The starting design is a helical minibinder of 83 residues, and the models cannot place it with confidence against its target, a GatB/YqeY domain-containing protein from Paenisporosarcina. All structures here are computed, and every verdict on binding rests on a prediction, not a measurement.

Target sequence: MLKEKLKAEFKSAMRNKEVLKKGILTMIISNITTAEKEKGTELTEIEVLAIVQRELKQTKQALVEAEKAERQDNIDYGKEKIAIIESYLPQMMTADEIRALLVENGIGSGTNMGEAMKVIKPLVAGKADNALVSKTVKEVIA

Starting design: SREEILELLDEAMDFIMEGSSLPEAIIIQELLYDMADESPHAEIIREIVELIKEYYERGDEDAERLLEEIREKFEELKERASQ

Co-folded model of the target and the binder:
């Protein structure tokens, strides 16, 4: 389960003195612990996944700000954080995999954007980056 | 495995003695609880967790005493786990 994977990764980061990874895992696991206290029970796998995905989203937003500011050190830091967080998620669908799924479900050139998103969103829920899905749909329906 | 348990105990002890932040200490407590669920040494592990909680709750007033008590319990656990 993802929570146990995160704890195992924290043990490894602690052992190997991986400061950045340890800090990221500390924040994620602390958020899980806080949510469990508020809920009164353990989080489900879906709830844990949502916390990790929210952290990824926030980190990607910080990278966008770093790119706007043209601060190379912050850009490099943001990219490293994203790579670490992504390594904890289930393998996300690639653009090619999303494209294949769209074709399998009859989405092609000329399909309405709203119709395409209505079809594909439930199929990729939790398995694909929302921005990549939107980009890939736009490419396929053009 | 027994070697992984002893290694984790040593790393956890180092983190506590170096003044780990409260969020890191909470994670270490969770790791120790997980270890207790899989260990014949569950009671002493839970005692260590309670001492760590007390250390972070009491602040500086009892800090040296609690750290020494935690260290002693870690050493006791390591000896039992080595048998």
């Amino acid at each position: 389960m993802l929570k146990e994977k995160l704890k195992a990764e924290f043990k490894s980061a602690m052992r190997n003195k991986e400061v950045l990874k340890k800090g990221i895992l500390t924040m994620i696991i602390s958020n899980i612990t806080t949510a469990e206290k508020e809920k009164g029970t353990e989080l489900t796998e879906i709830e844990v996944l949502a916390i990790v995905q929210r952290e990824l989203k926030q980190t990607k937003q910080a990278l966008v700000e770093a790119e706007k500011a043209e601060r190379q050190d912050n850009i490099d830091y943001g990219k490293e954080k994203i790579a670490i967080i992504e390594s904890y998620l289930p393998q996300m669908m690639t653009a090619d995999e999303i494209r294949a799924l769209l074709v399998e479900n009859g989405i092609g050139s000329g399909t309405n954007m709203g119709e395409a998103m209505k079809v594909i969103k439930p199929l990729v829920a939790g398995k694909a980056d929302n921005a990549l899905v939107s980009k890939t749909v736009k490419e396929v329906i053009a | 495995s027994r070697e992984e348990i002893l290694e984790l105990l040593d790393e956890a002890m180092d983190f506590i003695m170096e003044g780990s932040s409260l969020p890191e200490a909470i994670i270490i407590q969770e790791l120790l609880y997980d270890m207790a669920d899989e260990s014949p040494h569950a009671e002493i592990i839970r005692e260590i967790v309670e001492l760590i909680k007390e250390y972070y709750e009491r602040g500086d007033e009892d800090a040296e005493r609690l750290l020494e008590e935690i260290r002693e319990k870690f050493e006791e656990l390591k000896e039992r786990a080595s048998q």

Each variant is built on the baseline, the best design so far, and compared with it.

If binder Glu30 to Ser, in the second helix, were adopted, would it be worth keeping? Not especially; predicted binding hardly changes. Neither version settles into a reliable position, and the baseline stays.

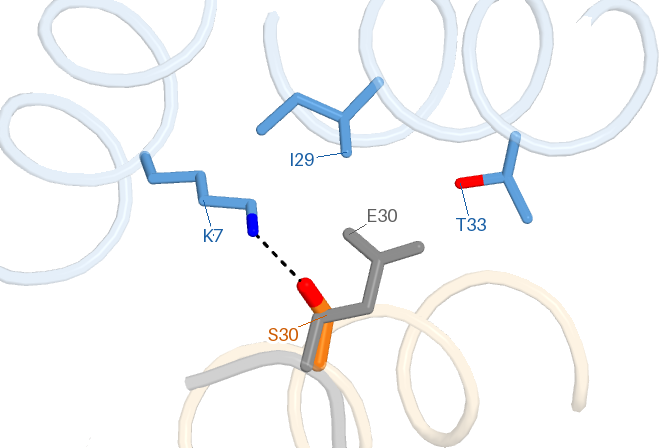
Glu30 to Ser near target Lys7, Ile29 and Thr33, with the old side chain gray, the new one orange and target residues blue. Here and below, any dashes link polar atoms that lie close in one sampled model; a bond that most other predictions lack is treated as absent in the text.

Compare the Glu24 to Tyr variant, also altered in the second helix, with the baseline: which binds more tightly? The baseline does, by prediction. An acid gives way to an aromatic ring, but there are no dependable contacts to explain the decline.

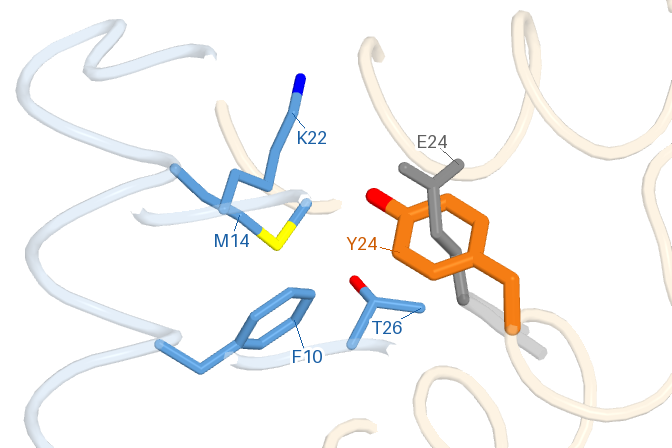
Glu24 to Tyr near target Phe10, Met14, Lys22 and Thr26.

Suppose Glu30 to Arg were introduced, reversing that position's charge. What would happen to binding? It is predicted to weaken. The placement remains uncertain, and so does the cause.

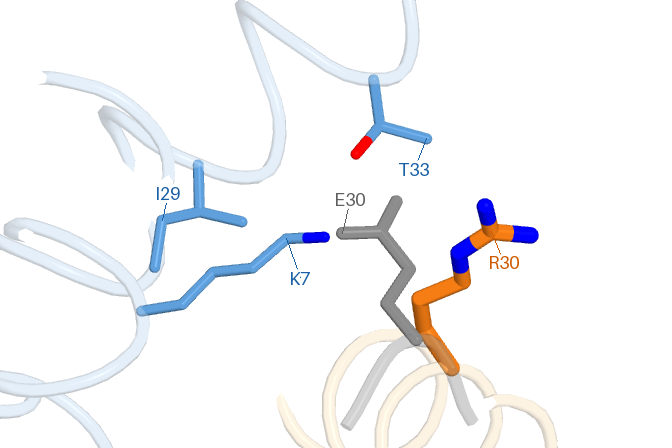
Glu30 to Arg near target Lys7, Ile29 and Thr33.

Would Phe15 to Trp, which enlarges a ring in the binder's first helix, be worth adopting? No, modelled binding declines, and the binder still has no settled position.

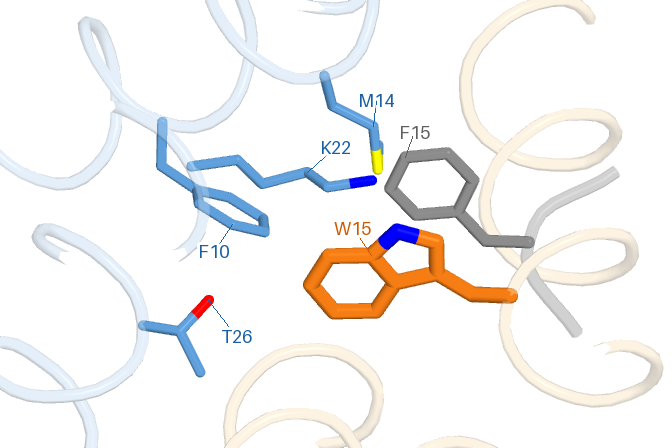
Phe15 to Trp near target Phe10, Met14, Lys22 and Thr26.

Which holds the target more tightly, the baseline or a variant combining Glu11 to Asp in the first helix with Ile27 to Phe in the second? The prediction favors the baseline. With two replacements and no trustworthy arrangement, neither can be singled out.

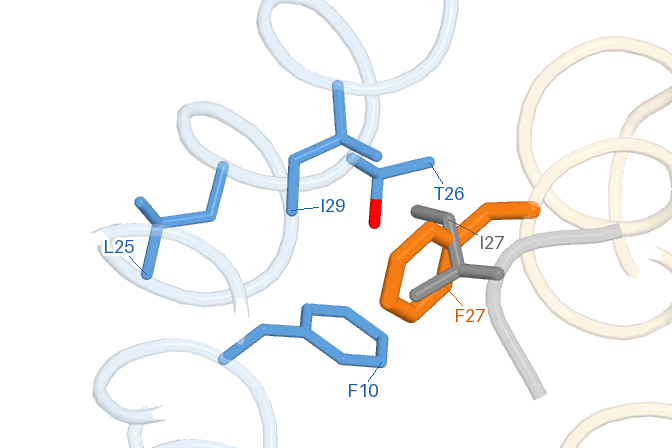
Ile27 to Phe near target Phe10, Leu25, Thr26 and Ile29.

Suppose Leu8 to Phe were made in the first helix. How would binding respond? It is predicted to improve greatly, and this variant becomes the baseline. The binder now docks confidently, with Phe8 against target Lys11 and Met14. The broad ring probably suits the methionine and the hydrocarbon stem of the lysine, helping to fix one orientation.

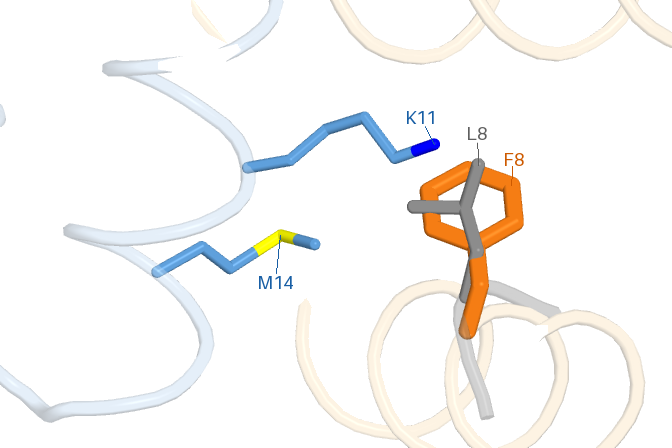
Leu8 to Phe with target Lys11 and Met14.

Binder Ile27 lies against target Phe10, Thr26 and Ile29. If Ile27 to Thr were adopted, would it be worth keeping? No, predicted binding falls. Thr27 still meets Phe10 and Ile29 and hydrogen bonds to the backbone of Thr26, while new contacts appear elsewhere. These apparently cannot make up for putting a smaller, polar side chain on a largely nonpolar patch.

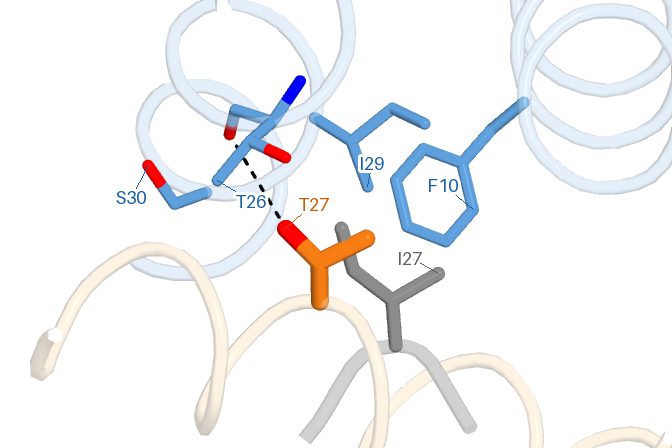
Ile27 to Thr with target Phe10, Thr26, Ile29 and Ser30.

Binder Ile28, in the second helix, touches target Met14. Compare the Ile28 to Trp variant with the baseline: which binds better? The baseline, by a wide predicted margin. The variant can no longer be placed reliably, suggesting that tryptophan is too bulky for this spot.

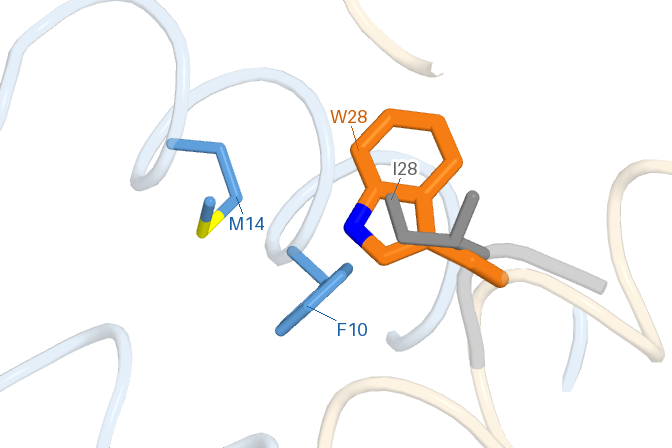
Ile28 to Trp near target Phe10 and Met14.

Binder Phe15 rests against target Phe10, Met14 and Lys22. What would Phe15 to Ser do to binding? It is predicted to strengthen it, and Ser15 joins Phe8 in the baseline. The serine makes no consistent target contact. However, binder Glu24 moves its packing from Thr26 to Phe10 and Lys22, while Phe8 leaves Met14. The ring may have been crowding Glu24, which would also fit the earlier decline with the larger Trp15.

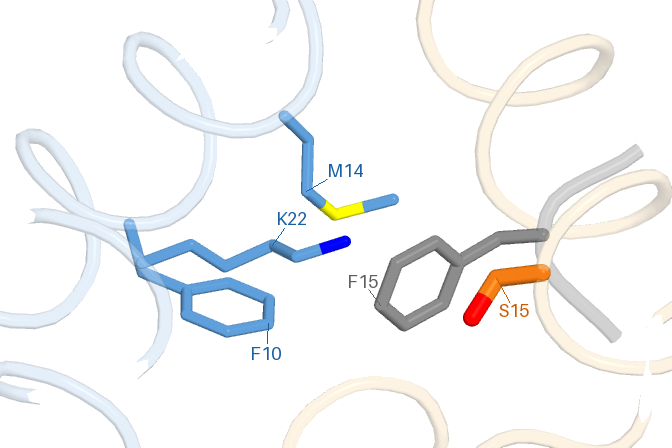
Phe15 to Ser with target Phe10, Met14 and Lys22.

In the binder's first helix, Ile5 has no lasting target contact and Glu11 forms a salt bridge with target Lys17. Would Ile5 to Thr together with Glu11 to Asp be worth keeping? Yes, computed binding improves, and both enter the baseline. Thr5 also stays clear of the target. Asp11 lies against Met14 and Arg15 and pairs with the arginine's charge, while binder Glu30 gains packing against Thr33. The shorter acid plausibly fits better here, but neither replacement is tested alone.

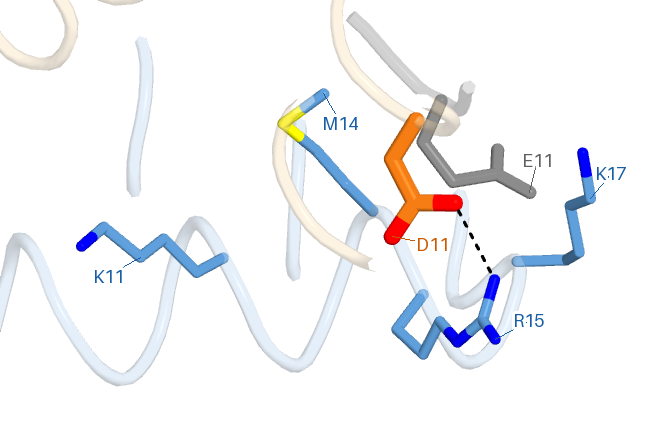
Glu11 to Asp with target Lys11, Met14, Arg15 and Lys17.

Binder Glu7, in the first helix, forms a salt bridge with target Arg15, and Leu31, in the second, nestles among target Lys7, Phe10 and Lys11. Which binds more tightly, the baseline or a variant with Glu7 to Ser and Leu31 to Phe? The baseline is expected to. Phe31 keeps the same neighbors, but Ser7 offers Arg15 only a hydrogen bond, and binder Asp34 loses its salt bridge to target Lys7. Lost charge pairing, the larger ring or both could be responsible.

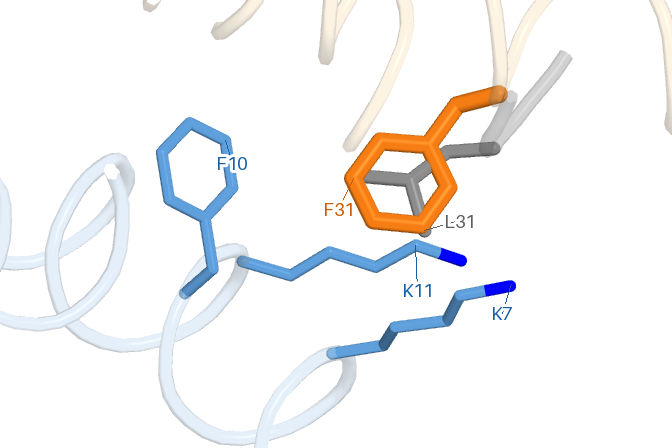
Leu31 to Phe with target Lys7, Phe10 and Lys11.

Binder Glu24 now leans on target Phe10 and Lys22 and forms a salt bridge with the lysine. Suppose Glu24 to Tyr were introduced in this setting. What would happen? Binding is predicted to weaken. Tyr24 touches both residues and adds Thr26, but the extra surface seems a poor exchange for the salt bridge.

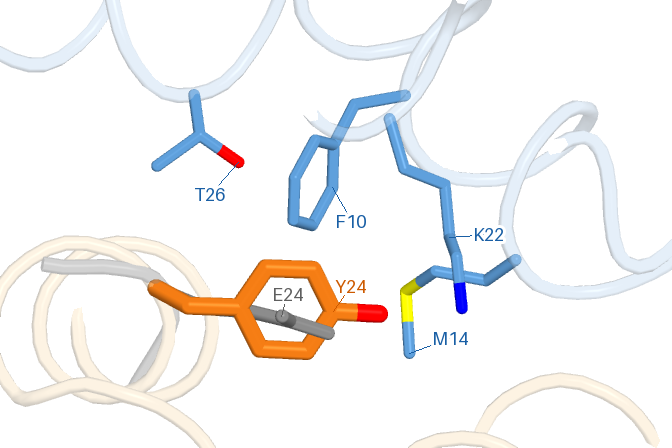
Glu24 to Tyr with target Phe10, Met14, Lys22 and Thr26.

If Glu24 to Lys were adopted at that same spot beside Phe10 and Lys22, would it be worth keeping? No, modelled binding declines. Lys24 preserves the packing but puts a positive charge next to target Lys22. Together with the tyrosine result, this suggests that the negative charge matters.

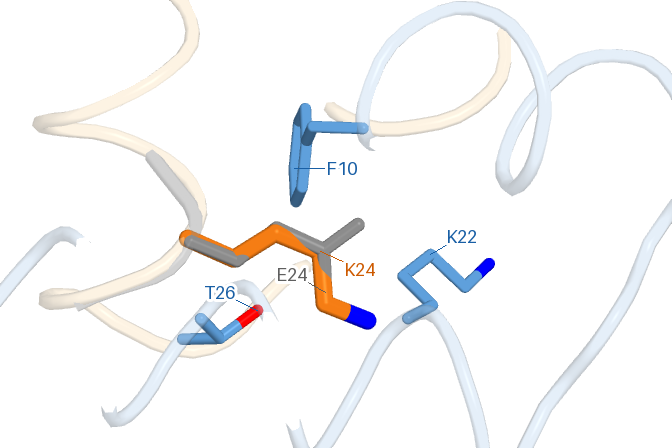
Glu24 to Lys with target Phe10, Lys22 and Thr26.

Compare the baseline with Leu31 to Asp, which puts an acid where leucine meets target Lys7, Phe10 and Lys11: which binds better? The baseline is far ahead in the prediction. Asp31 only grazes Lys11, and binder Glu30 loses its hold on Thr33. Despite the two lysines, this site appears to need nonpolar packing against their stems and the phenylalanine ring.

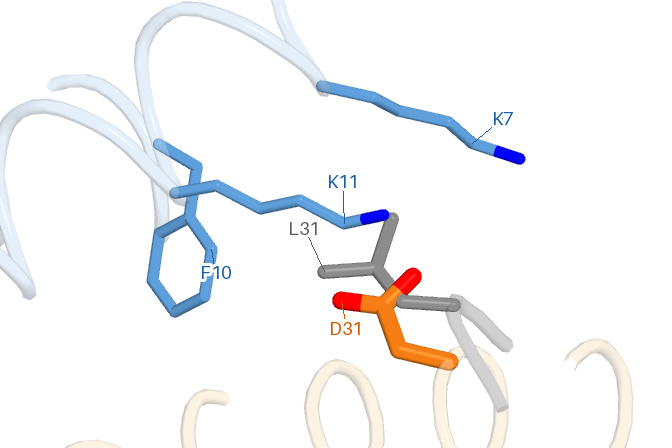
Leu31 to Asp with target Lys7, Phe10 and Lys11.

Suppose Leu31 to Tyr were made among those same three target residues. How would binding fare? It is predicted to weaken sharply. Tyr31 touches both lysines and hydrogen bonds to the backbone of Lys7, but misses Phe10, and Glu30 again parts from Thr33. A long ring with a polar tip probably cannot sit where leucine does.

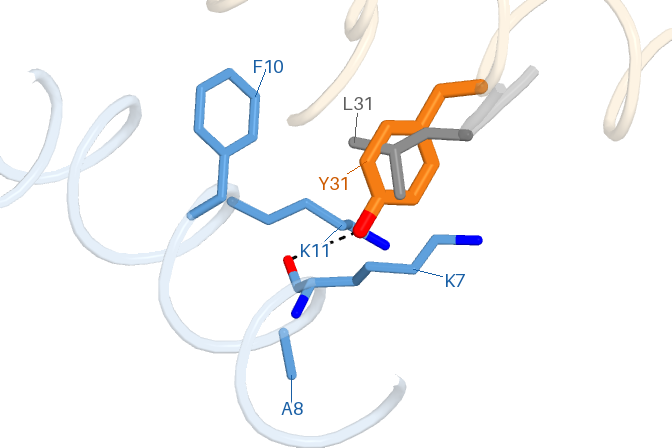
Leu31 to Tyr with target Lys7, Ala8, Phe10 and Lys11.

Binder Glu7 pairs with target Arg15, and binder Glu30 touches and hydrogen bonds to target Thr33. Would Glu7 to Ile with Glu30 to Leu be worth adopting? No, predicted binding drops steeply. The binder shifts, Ile7 meets Arg15 without a salt bridge, and Leu30 scarcely reaches Thr33. Losing both polar interactions is a likely cause, though their shares cannot be separated.

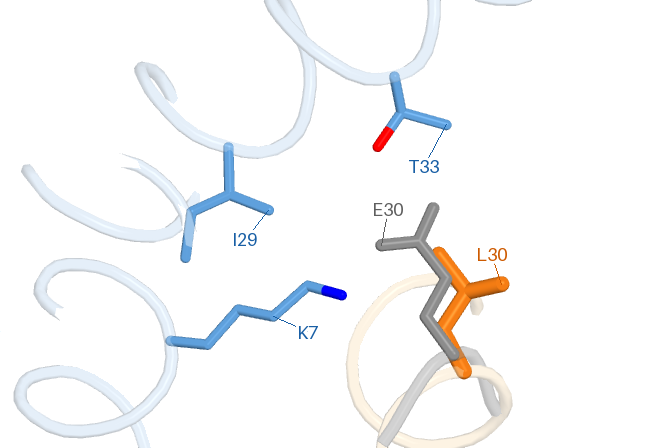
Glu30 to Leu with target Lys7, Ile29 and Thr33.

The best design overall carries Ile5 to Thr, Leu8 to Phe, Glu11 to Asp and Phe15 to Ser. It has a confidently modelled interface and is predicted to bind far better than the start.

Final design: SREETLEFLDDAMDSIMEGSSLPEAIIIQELLYDMADESPHAEIIREIVELIKEYYERGDEDAERLLEEIREKFEELKERASQ

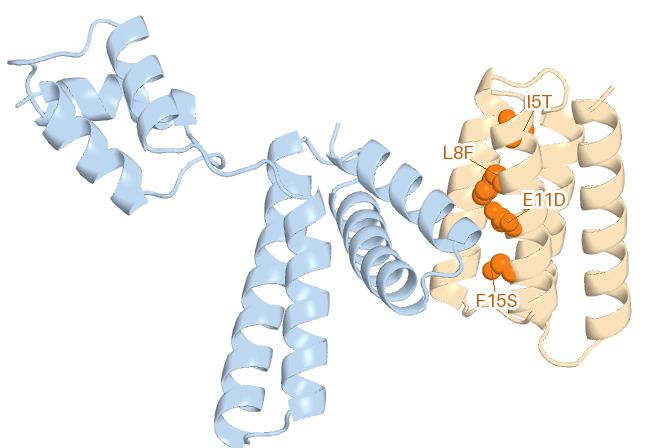
The whole final complex, with the target pale blue, the binder pale orange and side chains that differ from the start as orange spheres.

For this helical face of the target, the predictions favor a nonpolar center supplied by the binder's first two helices. Binder Phe8 covers target Lys11, Ile27 meets Phe10, Thr26 and Ile29, Ile28 meets Met14, and Leu31 fits among Lys7, Phe10 and Lys11. The aromatic ring helps at position 8, whereas 27, 28 and 31 do best with the branched hydrocarbon side chains they start with. A small residue is preferred at 15.

Around that center, the predictions favor acids facing the target's positive charges: binder Glu7 and Asp11 at Arg15, and Glu24 at Lys22. Binder Asp34 pairs with Lys7 despite sitting near target Glu4, and Glu30 hydrogen bonds to Thr33, though neither contact is tested alone in a docked design. The models argue against bulky rings at 15 and 28, polar groups at 27 and 31, and giving up the acid at 24, even when the replacement touches more of the target.